# Editing a nanobody against a bacterial PKD domain containing protein

## The starting design

The starting design is a 122-residue nanobody that sits against the loops and strands of a bacterial PKD domain containing protein, using all three of its binding loops (CDRs) and part of its framework. All structures and binding effects described here are computed predictions, and none has been measured.

Target sequence: MRKILAGRVYRHFKGKDYKVLVVAQHTETGEQCVVYQALYDDFAYYVRPYAMFASEVDREKYPEVEQQYRFELTEEEYD

Starting binder sequence: EVQLQASGGGFVQPGGSLRLSCAASGATVSDFDTGWFRQAPGKEREFVSAIYLGTRTTHYYADSVKGRFTISRDNSKNTVYLQMNSLRAEDTATYYCAWLRDSPAGPDYDYWGQGTQVTVSS

The predicted pose of the binder on its target:
Amino acid sequence: MRKILAGRVYRHFKGKDYKVLVVAQHTETGEQCVVYQALYDDFAYYVRPYAMFASEVDREKYPEVEQQYRFELTEEEYD
Amino acid sequence: EVQLQASGGGFVQPGGSLRLSCAASGATVSDFDTGWFRQAPGKEREFVSAIYLGTRTTHYYADSVKGRFTISRDNSKNTVYLQMNSLRAEDTATYYCAWLRDSPAGPDYDYWGQGTQVTVSS
Repeated sequence: MRKILAGRVYRHFKGKDYKVLVVAQHTETGEQCVVYQALYDDFAYYVRPYAMFASEVDREKYPEVEQQYRFELTEEEYD
Repeated sequence: EVQLQASGGGFVQPGGSLRLSCAASGATVSDFDTGWFRQAPGKEREFVSAIYLGTRTTHYYADSVKGRFTISRDNSKNTVYLQMNSLRAEDTATYYCAWLRDSPAGPDYDYWGQGTQVTVSS
């Protein structure tokens, strides 16, 4: 499973950008989670399990998508 | 509870046409990506066509059906259609519709309907 980098911007394959703020451990389950912020609209915060954030595009369902990962690391910087 | 019903299958001669319907209850069709898939006996399920939300390409077709099949959505009837023209023997399969969701800002989930049989034979 690829490494998710805190402080970096990721693009979901449907075209929206998110900043990963931190990778944190869930105290009750021990599961790693990715905390991230939308870079559009109201700039809302989200959390999901690390494996779900880091997973690949399901090619059976989305064969047209060029992006390998559901969230792909970008080179763009946001302030 | 979301329920999807695929219908409109049948027997047709090569060169003929059929229109499949994917009607839903319990949710609104415009909130999901909608895909058509097919599976022939002894083969793996394959992608046929989809209407995607929020992508650059919104109507997508597998190469094997492009130019012959047309996917469409009627929000007033909460239904997605697959118009299949110029049918060939290799189109014979059970056809399934599914509502798909890959959400960066909420939960992911899919709903799969019952299949409808399409048989193309002389």

Residues are numbered sequentially along each chain, without an antibody numbering scheme.

CDR3 supplies most of the interface. Binder P104 nestles against target H12, Y18 and F71, while the backbone on either side hydrogen-bonds to target R48. Acidic binder residues meet basic partners: D102 and D108 pair with target R70, D110 with target K61, and D33 in CDR1 with target K14. Binder Y52 in CDR2 and framework residues F47 and Y60 line the target loop running from K61 to E64.

## D33T/Y52W/G54A/D102N

As a result of D33T/Y52W/G54A/D102N, predicted affinity decreases sharply. The mutant cannot be placed reliably on the target, so only the old contacts offer clues. Threonine and asparagine lack the charges that binder D33 and D102 present to target K14 and R70, and tryptophan adds bulk beside target Y62. Any of these changes could contribute. The starting design is kept.

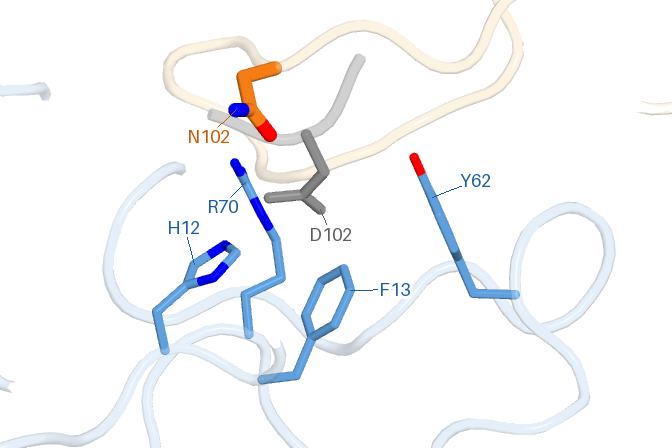
D102N is laid onto the earlier pose beside target H12, F13, Y62 and R70, with the old side chain gray, the new one orange and target residues blue. In every panel, a dashed line is a polar contact in that particular model; the text follows the consensus of the predictions, so the two can differ.

## L53R/T55S/S103Y/A105M

L53R/T55S/S103Y/A105M is likely a setback for predicted binding. Binder positions 53 and 103 bond to target K14 and R48 through their backbones, and both bonds survive the new side chains. Binder M105 rests on target Y46 as the alanine does. These unchanged contacts leave the decline unexplained, and the edits are dropped.

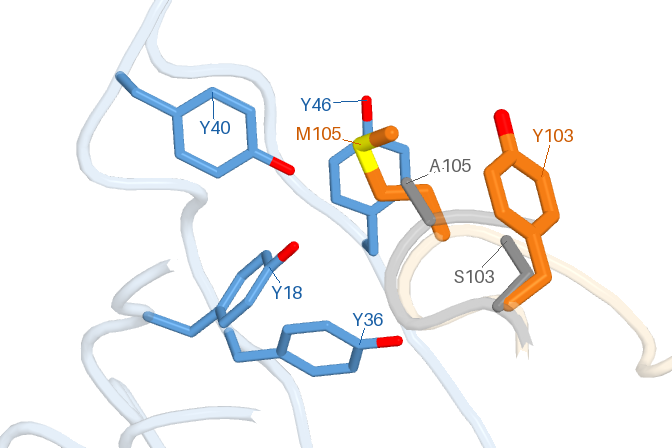
A105M and S103Y are shown with target Y18, Y36, Y40 and Y46.

## G54L/L100E/G106Y/P107G

With G54L/L100E/G106Y/P107G, modelled binding suffers greatly, and no dependable pose emerges. L100E puts a charge where leucine lies against target K61. Glycine permits unusual backbone angles and proline restricts them, so replacing binder G106 and P107 may also disturb CDR3 near target R48. The starting design stays.

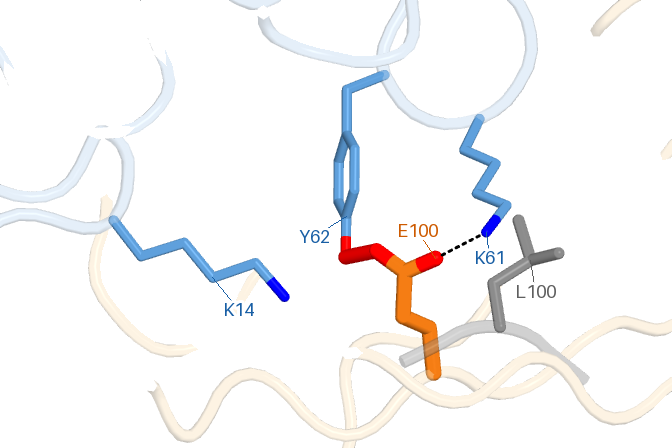
L100E is shown with target K14, K61 and Y62.

## T57I/A105K/D108P/D110E

With T57I/A105K/D108P/D110E in place, the nanobody is predicted to bind better. Binder I57 now rests against target E64, and the long K105 side chain reaches target Y40 as well as Y46. D108P trades a salt bridge to target R70 for nonpolar contact with target M52, while binder E110 preserves the pairing with target K61.

Elsewhere, binder Y52 gains a hydrogen bond to target E64 and binder R56 a salt bridge to target E66, although binder D102 loses its bond to target H12. Broader packing plausibly outweighs the losses, but no single edit can claim the gain. This mutant becomes the best design so far.

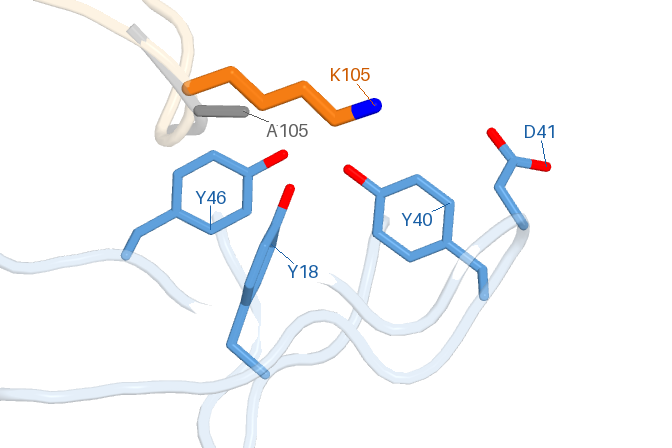
A105K is shown with target Y18, Y40, D41 and Y46.

## L100Y/P104D/K105L/E110I

The next mutant, L100Y/P104D/K105L/E110I, is predicted to bind far more loosely than the best design so far. Binder Y100 and D104 add hydrogen bonds, but I110 gives up the salt bridge to target K61. Binder D104 also brings a charge among the rings of target H12, Y18 and F71, where shedding water may cost more than new bonds repay. The edits are discarded.

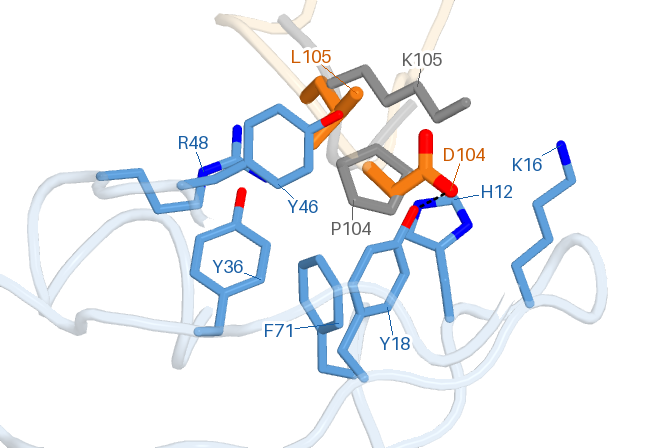
P104D and K105L are shown with target H12, K16, Y18, Y36, Y46, R48 and F71.

## Y52M/K105P/P107R/Y109T

As a result of Y52M/K105P/P107R/Y109T, computed affinity falls steeply. Binder M52 touches target K14, abandoning the tyrosine's contacts with target K61, Y62 and E64. Binder P105 loses both target tyrosines, and R107 and T109 find no lasting partner. The interface thins in two separate places, which probably explains the fall. Nothing is carried forward.

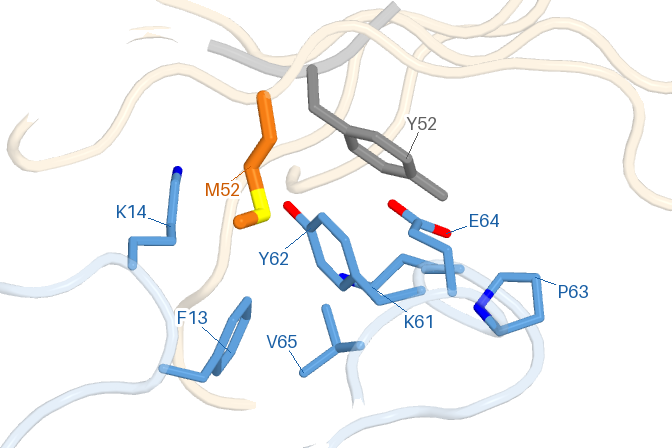
Y52M is shown with target F13, K14 and the loop from K61 to V65.

## Y52K/T55Q/K105Y/E110D

Y52K/T55Q/K105Y/E110D is predicted to be a large setback. Binder K52 forms a salt bridge with target E64, but Y105 loses target Y40 and Q55 only grazes target K14. The unedited binder residues L53, R56 and Y60 also lose contacts. An attractive new charge pair can thus accompany a poorer interface overall, and the mutant is set aside.

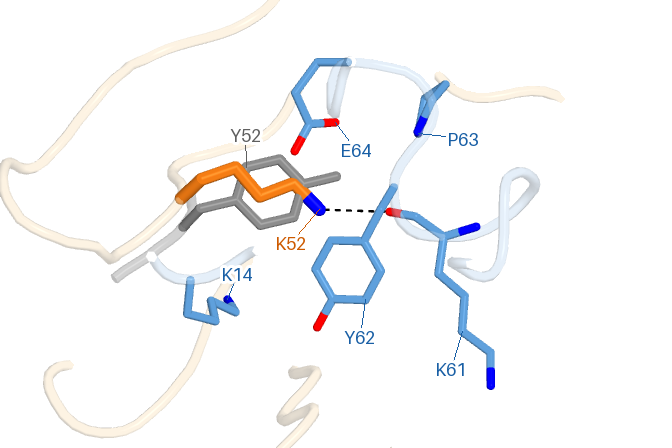
Y52K is shown with target K14, K61, Y62, P63 and E64.

## Y52R/R56P/K105A/P108D

In the case of Y52R/R56P/K105A/P108D, predicted binding suffers. Binder R52 pairs with target E64, while P56 gives up the bridge to target E66. The other two edits restore starting residues, recovering a salt bridge to target R70 but surrendering target Y40 and M52. The result is consistent with that packing being useful, and the edits are not kept.

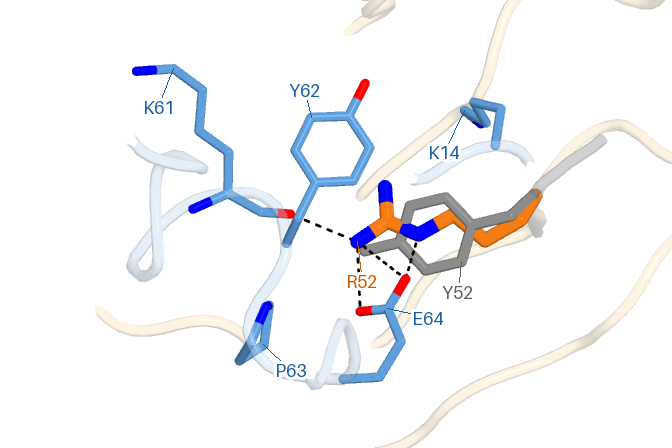
Y52R is shown with target K14, K61, Y62, P63 and E64.

## D33E/L100R/D102T/P104R

Carrying D33E/L100R/D102T/P104R, the nanobody is expected to bind much worse, and its position on the target is uncertain. D102T removes the partner of target R70, while new arginines occupy sites facing target K61 and the aromatic cluster. Repulsion and crowding are reasonable suspects. The best design so far stands.

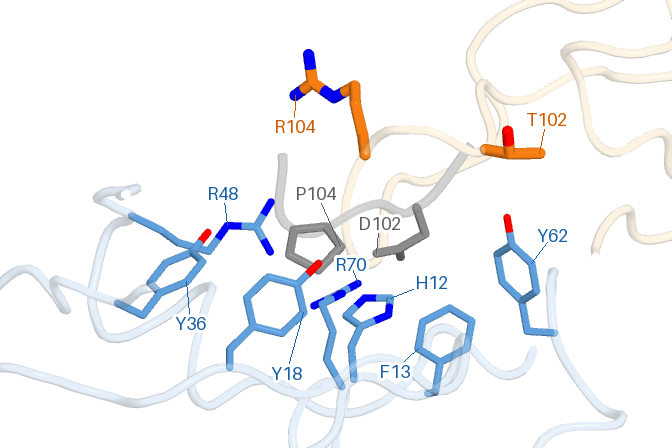
P104R and D102T are laid onto the earlier pose beside target H12, F13, Y18, Y36, R48, Y62 and R70.

## D33G/Y52Q/I57V/P104R

The mutant D33G/Y52Q/I57V/P104R is modelled as a far looser binder than the best design so far, with no trustworthy pose. Binder D33 and Y52 both lean on target Y62 before editing, so replacing them together may undermine that patch. P104R recurs, again mixed with other edits that obscure its own effect. All four are dropped.

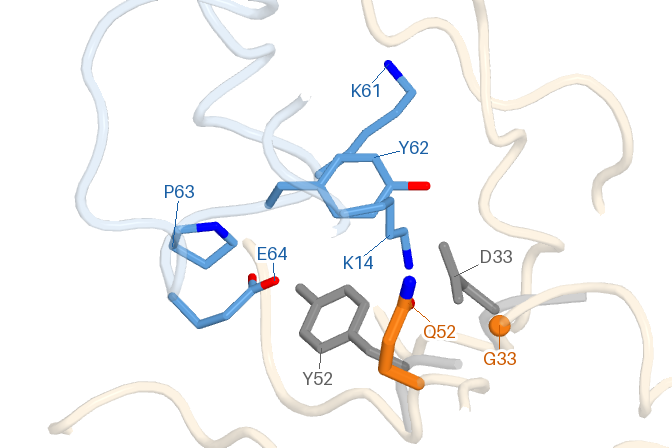
Y52Q and D33G are laid onto the earlier pose beside target K14, K61, Y62, P63 and E64.

## D33L/Y52L/T55N/D102N

Following D33L/Y52L/T55N/D102N, predicted affinity decreases greatly, and the binding geometry is unresolved. As in the first mutant, the acids facing target K14 and R70 disappear together with binder Y52. Asparagine resembles aspartate in shape but cannot form a salt bridge, so lost charge pairing is again a possible cause. The edits go no further.

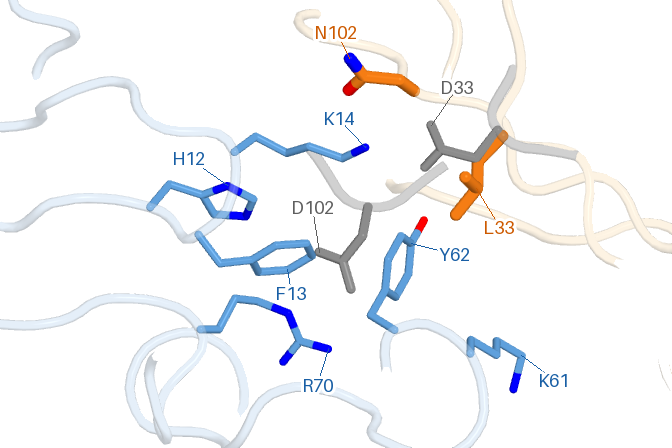
D102N and D33L are laid onto the earlier pose beside target H12, F13, K14, K61, Y62 and R70.

## G54S/I57Q/P108V/E110Q

G54S/I57Q/P108V/E110Q is likely a major setback for modelled binding. Binder V108 still touches target M52, but Q110 offers target K61 a hydrogen bond in place of a salt bridge. Binder Q57 and the unedited Y52 both lose target E64, and Y52 also loses its bond to the target K61 backbone. A slacker hold on this loop may be responsible. The mutant is rejected.

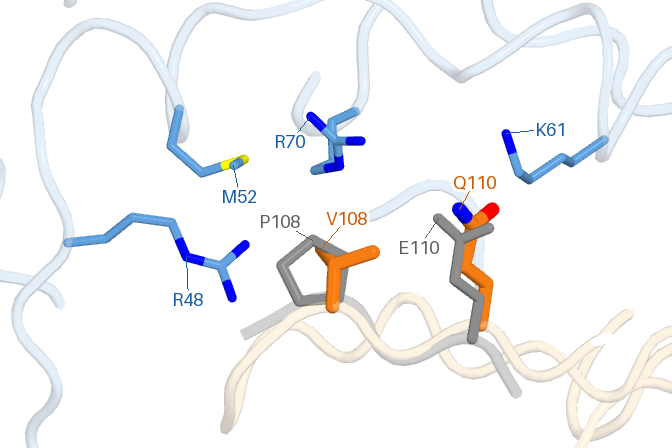
E110Q and P108V are shown with target R48, M52, K61 and R70.

## L53I/P104V/G106Q/P108L

With L53I/P104V/G106Q/P108L, computed binding suffers badly. Every edited position keeps its partners, and contacts elsewhere are both gained and lost, so the interface offers no clear explanation. One possibility is that removing two prolines leaves CDR3 more flexible and costlier to order on binding. The best design so far is unchanged.

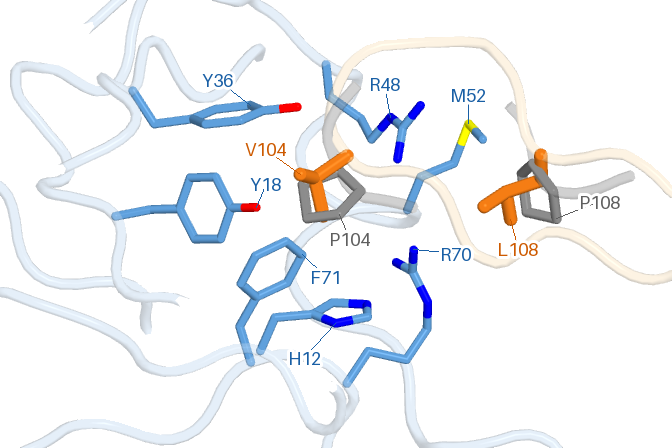
P104V and P108L are shown with target H12, Y18, Y36, R48, M52, R70 and F71.

## Y52F/L100E/S103D/K105P

With Y52F/L100E/S103D/K105P in place, the nanobody is predicted to bind far worse, and no convincing complex emerges. Phenylalanine lacks the hydroxyl that binder Y52 can use for hydrogen bonding, and proline lacks the reach of binder K105 toward target Y40 and Y46. Two added acids also alter CDR3. These effects cannot be separated, and none of the edits is retained.

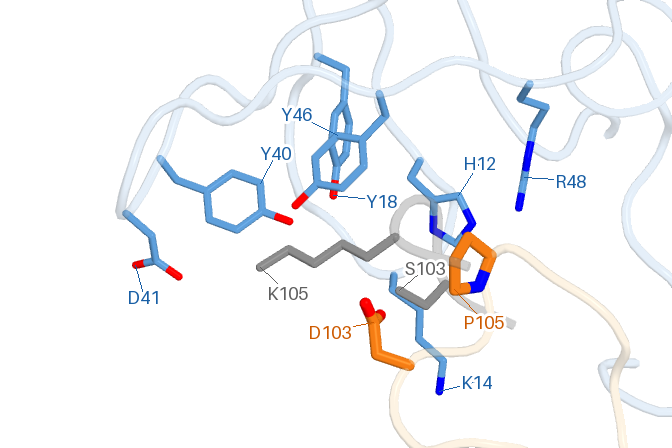
K105P and S103D are laid onto the earlier pose beside target H12, K14, Y18, Y40, D41, Y46 and R48.

## G54L/T55V/G106R/Y109E

The mutant G54L/T55V/G106R/Y109E is predicted to bind more tightly than the best design so far. Binder L54 lies against target K14, whose long hydrocarbon stem suits a nonpolar neighbor. Binder V55 makes a backbone-to-backbone hydrogen bond with that lysine and touches target G15, while binder L53 loses its own backbone bond. Binder Y52 exchanges target E64 for V65, and binder L100 picks up target Y62.

In CDR3, binder R106 keeps the backbone bond to target R48, and E109 has no persistent contact. A closer CDR2 fit is therefore a plausible explanation, although no edit is isolated. G54L also occurs in an earlier losing mutant, a reminder that a group's outcome does not judge each member. All four edits are carried forward.

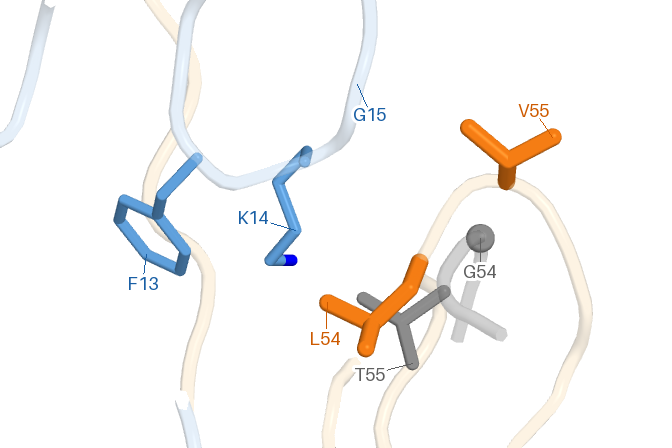
T55V and G54L are shown with target F13, K14 and G15.

## Y52R/L100E/K105P/P108D

As a result of Y52R/L100E/K105P/P108D, expected affinity drops sharply, leaving no reliable pose to inspect. In the best design so far, binder K105 pairs with target D41 besides touching Y40 and Y46, and proline cannot supply that charge. The other edits put charges where binder side chains meet target Y62 and M52, which may spoil the packing. The mutant is discarded.

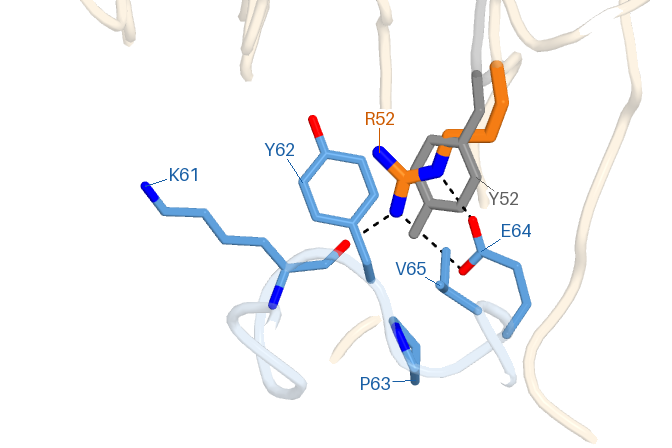
Y52R is shown with the target loop from K61 to V65.

## L100E/R101E/S103D/E110R

L100E/R101E/S103D/E110R is predicted to be a severe setback. Binder R110 places a positive charge close to target K61, replacing a salt bridge with probable repulsion. Binder E100 loses target Y62, D103 loses the backbone bond to target R48, and V55 loses its bond to target K14. Several losses may add up here, and the edits are not adopted.

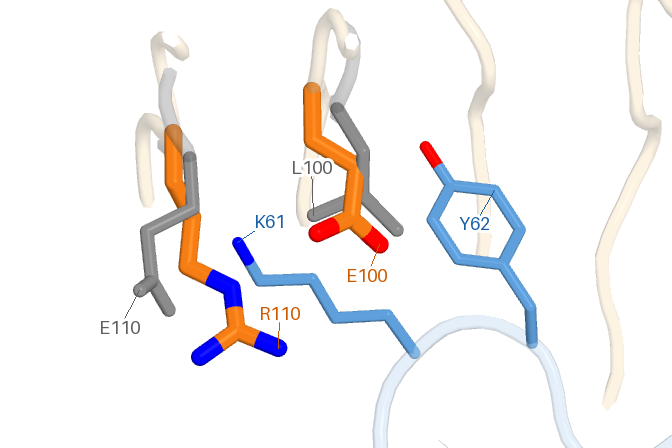
E110R and L100E are shown with target K61 and Y62.

## The final design

The best design overall combines T57I/A105K/D108P/D110E with G54L/T55V/G106R/Y109E. It is predicted to bind far better than the starting design, and its interface is modelled with confidence.

Final binder sequence: EVQLQASGGGFVQPGGSLRLSCAASGATVSDFDTGWFRQAPGKEREFVSAIYLLVRITHYYADSVKGRFTISRDNSKNTVYLQMNSLRAEDTATYYCAWLRDSPKRPPEEYWGQGTQVTVSS

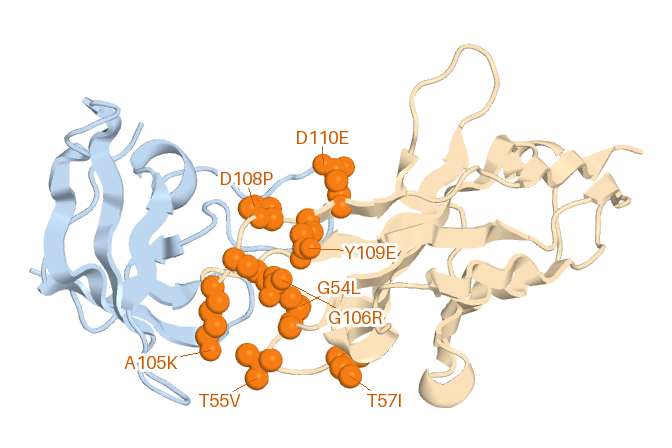
The final complex is shown with the target pale blue, the binder pale orange and side chains that differ from the start as orange spheres.

## What this target wants from a binder

The predictions favor acids opposite three basic target residues: binder D33 at K14, D102 at R70, and E110 at K61. They also favor tyrosine at binder position 52 and leucine at 100 against target K61 and Y62, with proline at 104 among target H12, Y18, Y36 and F71. Every mutant altering binder D33, Y52, L100, D102 or P104 fares worse, though always alongside other edits.

Around this core, the predictions favor added packing: nonpolar side chains at binder positions 54 and 55 beside target K14 and G15, lysine at 105 reaching target Y40, D41 and Y46, and proline at 108 against target M52. The binder's aromatic framework residues F37, F47 and Y60 support the target loop from K61 to E64. Binder positions 103 and 106 hold target R48 through their backbones, so preserving the loop's shape probably matters there.

The changes to avoid, on these predictions, are neutralizing or reversing the three acids, putting charge at binder positions 100 or 104, and trading established packing for an extra salt bridge.